# Fitting a nanobody to a GYD domain-containing protein

How do you grip a surface made largely of charged side chains and exposed backbone? This site on a GYD domain-containing protein spans helices, a proline-glycine loop and a strand, and a binder must compensate any polar group it takes away from water.

The target sequence: MATYLIFTRLGPDSFKDPAEFRQLADRVSEEIRKRCPGVTWKDSYVTLGRYDIVDVVEANDQAEVERAAMIIRALARATTETMVATPWKEFLQRLG

The starting nanobody: EVQVVESGGGLVQPGGSLRLSCAASGFTDDDTIAAMAWYRQAPGNQHERVAIINDDGSTDYRDSVKGRFTISRDNAKNTGYLQMNSLKSEDTAVYYCATLVTERGSSGPGKSYWGQGTQVTVSS

A model of the two together, with the target as the first chain:
């Protein structure tokens, strides 16, 4: 089980109207449920700056995280950057 | 806390059958099982999804098991099943059940809970 951070940057074509964003988010979530059932979505944040959304996920299979990111890219017409992450406390415990 | 337990694995000869069970428990009133999926992992390989059944009853299968495996679920018992027929040596693996749970009022796809796995061995 590993932790991943998925950073999403929405594009000008991602949605036209703030009211449509909820519908988009629901469609993305439904598709991820159907295609990536092994991924746990721990938390999600709307952010200010270079990225618009950061999702914290856990998975046993990196391929499902890649699929989830591609679903976001396709349905939201967005770009993503995904990185593997180690919780700070776990990192320190490994150092001994 | 949600817990998932697999059972039904074992040793069978090629052409044989097994039925795997995936019992999920520990739900709160706000929890819904959005999907149950079976994965398998043979030594040296990555996890691969074998089958999924969604809460609307729709299913999908890995091509190599289509026509031989059938996934089902009993919502009253929160239990999923994988009927495996015409087993082949390449089906030898540890089989895992992943139960995707959504909480009413939560945003996002949900949380996936995994069992400990059950060994399936197909050999003569």
């Amino acid at each position: 089980m590993a932790t991943y951070l998925i950073f999403t940057r929405l594009g000008p074509d991602s949605f036209k109207d703030p009211a449509e964003f909820r519908q988009l988010a629901d469609r993305v979530s439904e598709e991820i449920r159907k295609r990536c059932p092994g991924v746990t979505w721990k938390d999600s944040y709307v952010t200010l700056g270079r990225y618009d959304i950061v999702d914290v996920v856990e998975a046993n299979d990196q391929a499902e995280v890649e699929r989830a990111a591609m679903i976001i890219r396709a349905l939201a017409r967005a770009t993503t950057e995904t990185m593997v992450a180690t919780p700070w406390k776990e990192f320190l415990q490994r150092l001994g | 806390e949600v817990q998932v337990v697999e059972s039904g694995g074992g040793l069978v000869q090629p052409g044989g059958s097994l039925r795997l069970s995936c019992a999920a428990s520990g739900f709160t009133d706000d929890d819904t099982i959005a999907a149950m999926a079976w994965y398998r992992q043979a030594p040296g390989n990555q996890h691969e999804r074998v089958a999924i059944i969604n809460d609307d009853g729709s299913t999908d299968y890995r091509d190599s098991v289509k026509g031989r495996f059938t996934i089902s679920r009993d919502n009253a018992k929160n239990t999923g099943y994988l009927q495996m027929n015409s087993l082949k040596s390449e089906d030898t693996a540890v089989y895992y059940c992943a139960t995707l749970v959504t909480e009413r009022g939560s945003s996002g796809p949900g949380k996936s809970y995994w069992g400990q796995g059950t060994q399936v061995t197909v050999s003569s």

Numbering runs sequentially along each chain, without an antibody scheme. All structures, and all judgments of whether binding rises, falls or holds, are computed rather than measured.

Initially, the nanobody's A37, Y39, R49, I52 and L100 surround target P37, while its CDR3 loop reaches from target R33 to the strand at T40 and W41. Each candidate modifies the best design so far.

## N54D+S112D

Binder N54 grazes target K34. Binder S112 rests against target G38 and hydrogen-bonds with T40 and the P37 backbone. What is the predicted effect of two aspartates on binding?

Strongly negative. No reliable pose emerges, and either mutation could be responsible. The starting design stays.

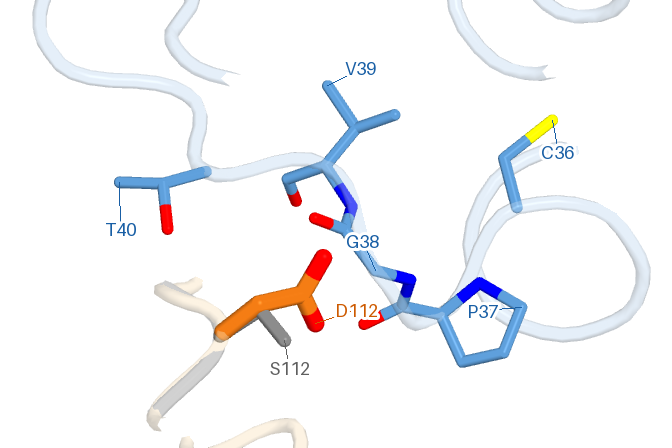
S112D overlaid on the earlier pose, with the old side chain gray, the new one orange and target C36 through T40 blue. In every panel, a dashed line is a polar contact in that particular model; the text follows the consensus of the predictions, so the two can differ.

## K111Q

In CDR3, K111 lies against target T40. Is glutamine enhancing, neutral or detrimental for modelled affinity?

Detrimental, so lysine stays. Glutamine also touches T40, leaving the decline unexplained by contacts.

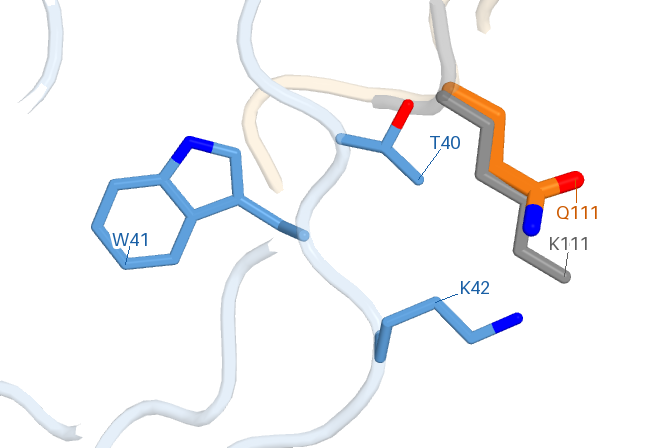
K111Q beside target T40, W41 and K42.

## I52Y

In CDR2, I52 contacts target K34 and P37. Does tyrosine improve recognition?

Yes, predicted recognition improves, and I52Y is kept. Tyrosine preserves both contacts and hydrogen-bonds to the target's K34 backbone, so it probably helps by combining a broad ring with a polar tip. Elsewhere, binder R49 gains a salt bridge to target E64 and binder W114 a hydrogen bond to target G38, although binder P109 loses its bond to target R33.

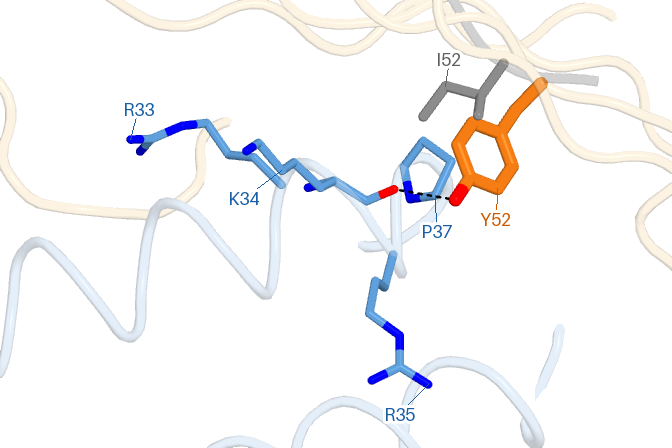
I52Y with target R33, K34, R35 and P37.

## T102V+G108N+K111R

Binder T102 now only brushes target R33, which hydrogen-bonds to the backbone of binder G108. Binder K111 touches target T40. How do valine, asparagine and arginine affect computed binding?

Positively, and all three carry forward. V102 packs against R33, while N108 and R111 preserve their predecessors' contacts. The backbones of binder S106 and P109 also gain bonds to R33. Better enclosure of that arginine may explain the gain, but no single mutation can claim it.

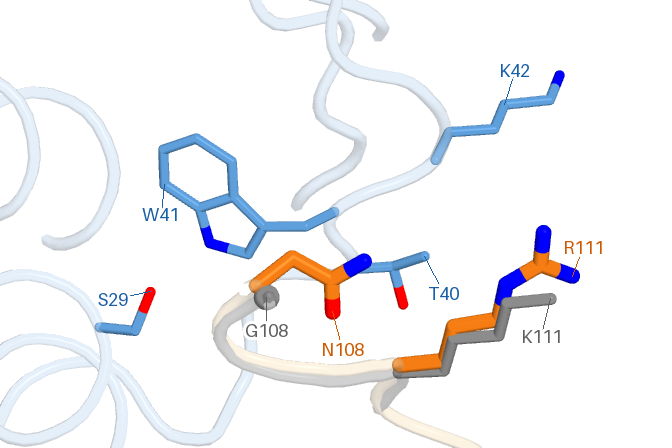
K111R and G108N near target S29, T40, W41 and K42.

## S112M

Binder S112 sits against target P37, G38 and T40. Does methionine enhance, preserve or reduce predicted affinity?

It reduces it sharply and is dropped. No convincing pose remains. Methionine lacks serine's hydroxyl and is probably too long to sit so near the target's backbone.

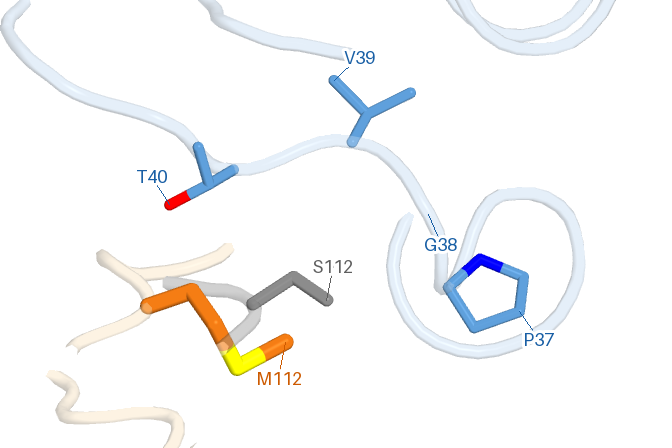
S112M beside target P37 through T40.

## S112D

The same serine donates a hydrogen bond to the backbone of target P37. Does aspartate, this time alone, improve recognition?

No, modelled recognition is far worse, with no dependable pose, so serine stays. A carboxylate cannot donate that bond and would likely repel the carbonyl oxygen. This mutation could account for the N54D+S112D result, leaving N54D's own effect unknown.

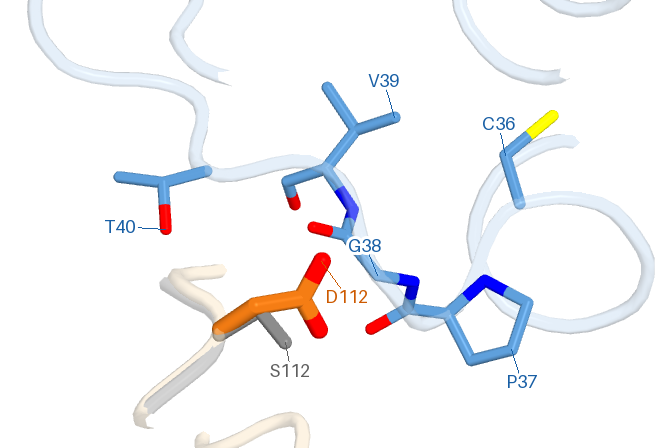
S112D overlaid on the earlier pose, with target C36 through T40.

## G110Y+S112L

Binder G110 pairs backbone to backbone with target W41, while S112 holds the target's P37 loop. What do tyrosine and leucine do to expected binding?

The effect is strongly negative, and the pair is discarded. The nanobody cannot be placed with confidence. Added bulk may force the backbones apart, though the two contributions cannot be separated.

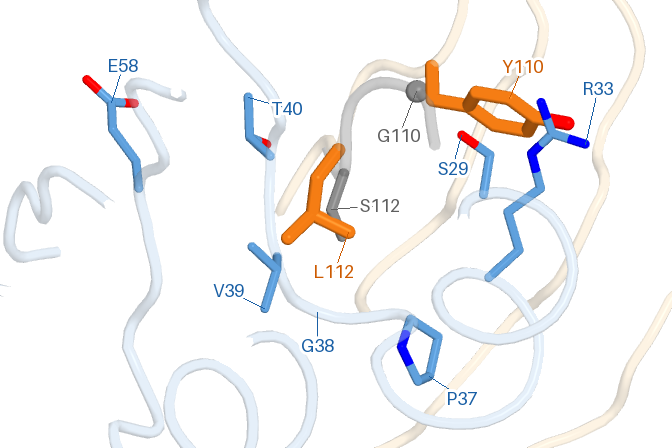
S112L and G110Y overlaid on the earlier pose, near target S29, R33 and P37 through T40.

## R111G

Binder R111 leans on target T40. Is glycine enhancing, neutral or detrimental for computed affinity?

Highly detrimental, so arginine stays. Glycine hardly reaches T40 and the pose shifts. Some new contacts form, but binder A37 leaves target P37 and binder Y39 loses its hold on target G38. Removing the side chain plausibly costs packing and loosens the backbone between two hydrogen-bonded neighbours.

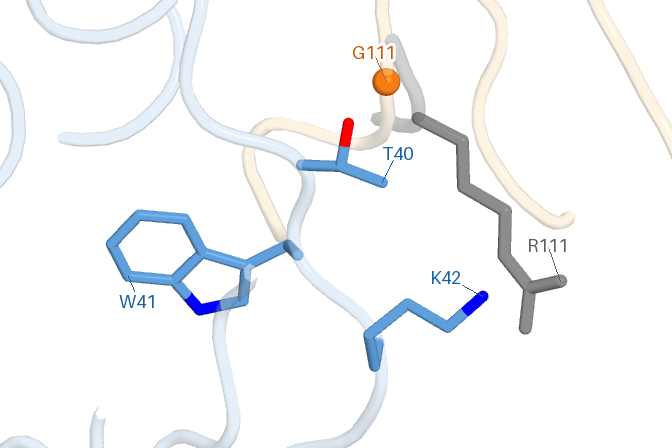
R111G with target T40, W41 and K42.

## A98N+N108E+S112I

Binder A98 has no lasting target contact, N108 bonds through its backbone to target R33, and S112 meets the target's P37 loop. Does this trio improve recognition?

No, predicted recognition worsens greatly, and none is kept. Without a trustworthy pose the cause is uncertain, although losing serine's small hydrogen-bond donor fits the earlier results.

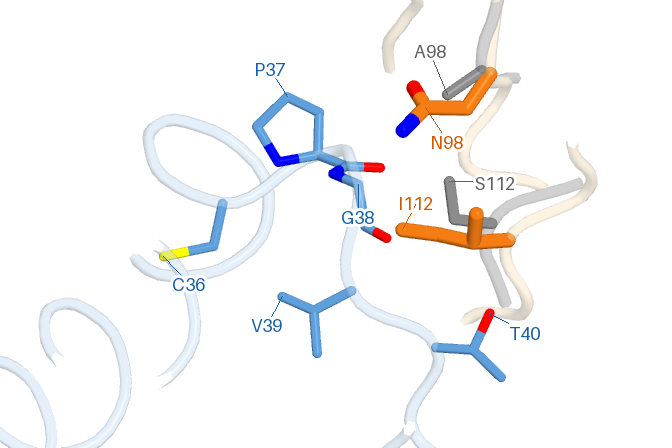
S112I and A98N overlaid on the earlier pose, with target C36 through T40.

## L100A+P109I

Binder L100 touches target R33 and P37. Binder P109 nestles among target S29, I32 and W41, its backbone bonded to R33. What is the effect of alanine and isoleucine on modelled binding?

Strongly negative, with no settled pose, and both are dropped. Alanine removes nonpolar surface, while isoleucine gives up proline's compact, rigid ring. Either loss could matter.

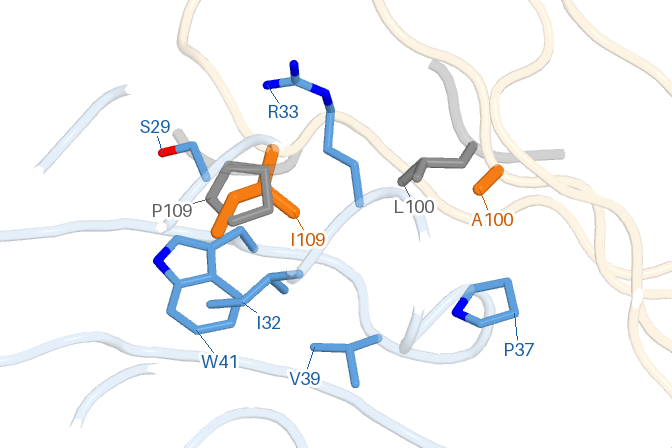
P109I and L100A among target S29, I32, R33, P37 and W41.

## A37M+Y52W+P109F

Binder A37 and Y52 both contact target P37, with Y52 also bonded to target K34. Binder P109 sits against target I32 and W41. Do three larger side chains enhance, preserve or reduce expected affinity?

They reduce it greatly and are rejected. No reliable pose is found. Crowding is a reasonable guess, but it cannot be assigned to one position.

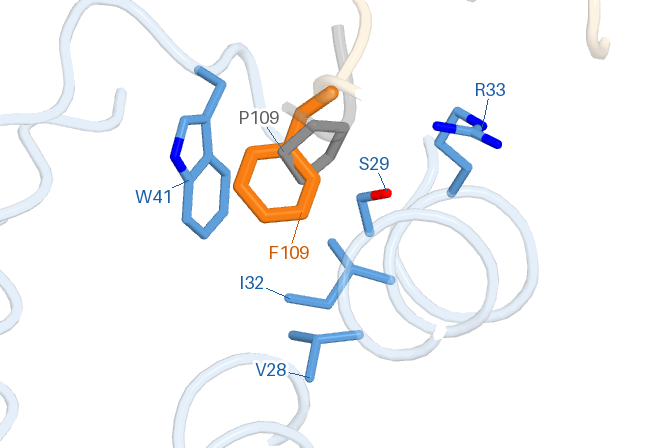
P109F among target V28, S29, I32, R33 and W41.

## A34K+R111V

In CDR1, A34 just grazes target R33, while binder R111 rests on target T40. Do lysine and valine improve recognition?

Yes, computed recognition improves, and both carry forward. The binder's new K34 packs against R33 and forms a salt bridge with target E30. V111 keeps the T40 contact, and binder N108 now touches target W41. Charge pairing may help, as may valine's preference for an extended backbone, but neither is tested alone.

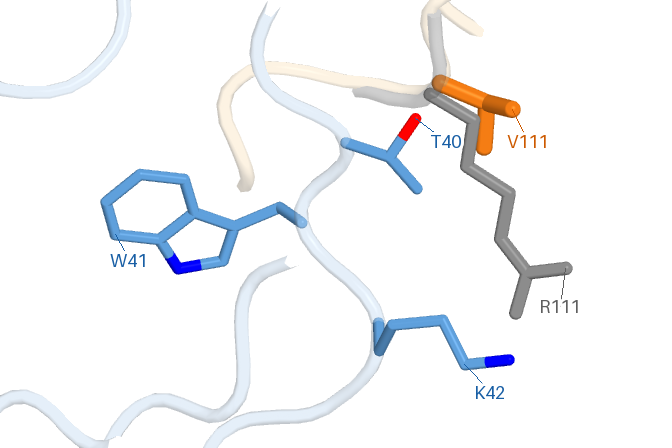
R111V beside target T40, W41 and K42.

## N108F

Binder N108 touches target W41 and bonds through its backbone to target R33. What is phenylalanine's predicted effect on binding?

Neutral. Asparagine stays. Phenylalanine keeps the backbone bond and trades W41 for target S44, suggesting some freedom in this side chain.

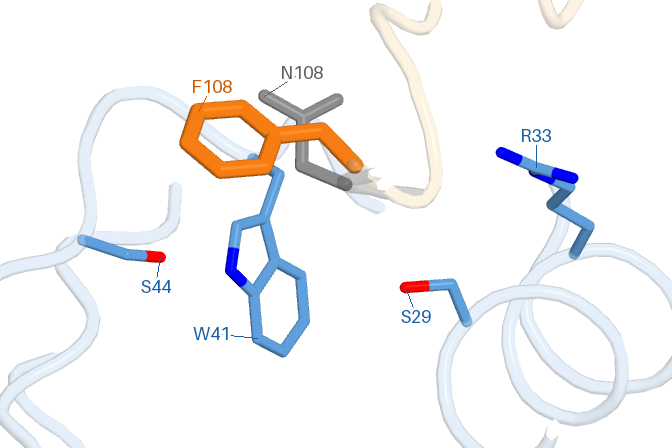
N108F with target S29, R33, W41 and S44.

## D56E+V111R

In CDR2, D56 makes no consistent target contact, while binder V111 touches target T40. Are glutamate and arginine enhancing, neutral or detrimental for modelled affinity?

Roughly neutral, so neither is adopted. E56 still finds no steady partner. R111 keeps T40 and bonds to the backbone of target K42, but the salt bridge from binder K34 to target E30 disappears, along with some framework packing. Gains and losses may cancel.

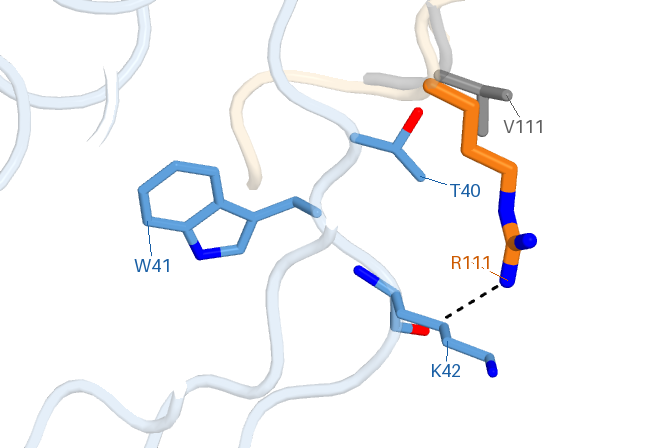
V111R near target T40, W41 and K42.

## V101I+S112M

Binder V101 has no stable target contact, whereas S112 engages target P37, G38 and T40. Do isoleucine and methionine improve recognition?

No, predicted recognition falls steeply, without a credible pose, and the pair is dropped. S112M is the likelier cause, having done similar harm alone.

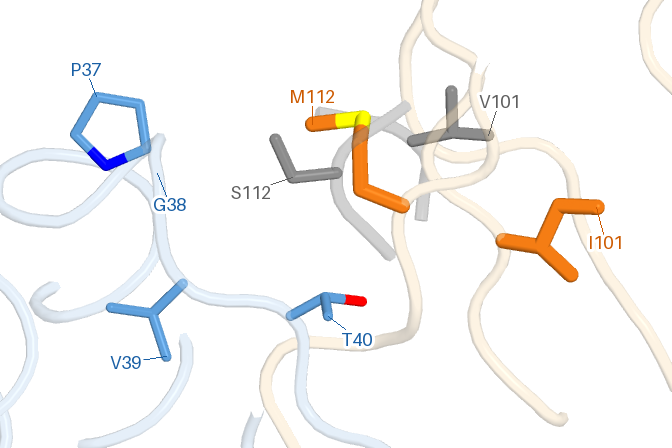
S112M and V101I with target P37 through T40.

## V111R+S112M

Binder V111 and S112 both meet target T40, and the serine also bonds to target P37. How do arginine and methionine affect computed binding?

Very negatively, and neither is kept. The pose is again unresolved. Since arginine is tolerated at 111 in other candidates, methionine is probably responsible.

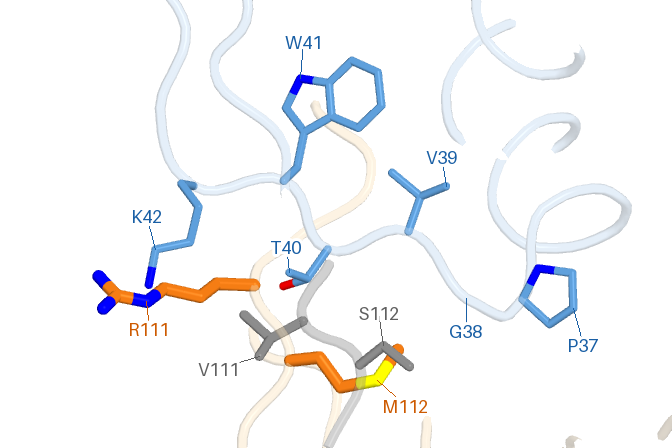
S112M and V111R beside target P37 through K42.

## What this target wants

The best design overall carries A34K+I52Y+T102V+G108N+K111V. It has a confidently modelled interface and is predicted to be far better than the start.

Its sequence: EVQVVESGGGLVQPGGSLRLSCAASGFTDDDTIKAMAWYRQAPGNQHERVAYINDDGSTDYRDSVKGRFTISRDNAKNTGYLQMNSLKSEDTAVYYCATLVVERGSSNPGVSYWGQGTQVTVSS

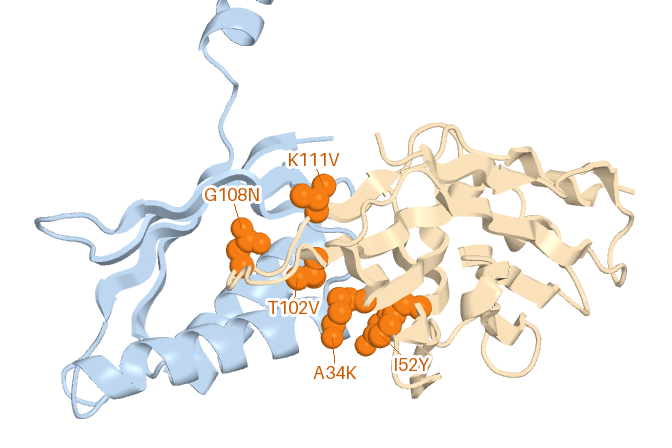
The final complex, with the target pale blue, the binder pale orange and the mutated side chains as orange spheres.

The predictions favor a binder that satisfies the target's exposed backbone. Binder G110 pairs with target W41, S112 bonds to target P37 and T40, and framework Y39 and W114 hold target G38. Binder position 112 appears to need a small hydrogen-bond donor: every candidate replacing serine fares far worse, although only methionine and aspartate are tested alone. At neighbouring 111, valine or arginine serves, glutamine trails lysine, and glycine is very costly.

Around target P37, the predictions favor keeping binder A37 and L100 and placing tyrosine at 52, the only improvement traced to one mutation. Along the target helix, they favor designs with binder P109 against I32, a nonpolar V102 against R33, and lysine at binder 34 opposite E30, though this evidence comes from combined mutations. Binder 108 accepts asparagine or phenylalanine.

The changes to avoid, by these predictions, are bulk or negative charge at 112, loss of the side chain at 111, and resizing several closely packed residues at once.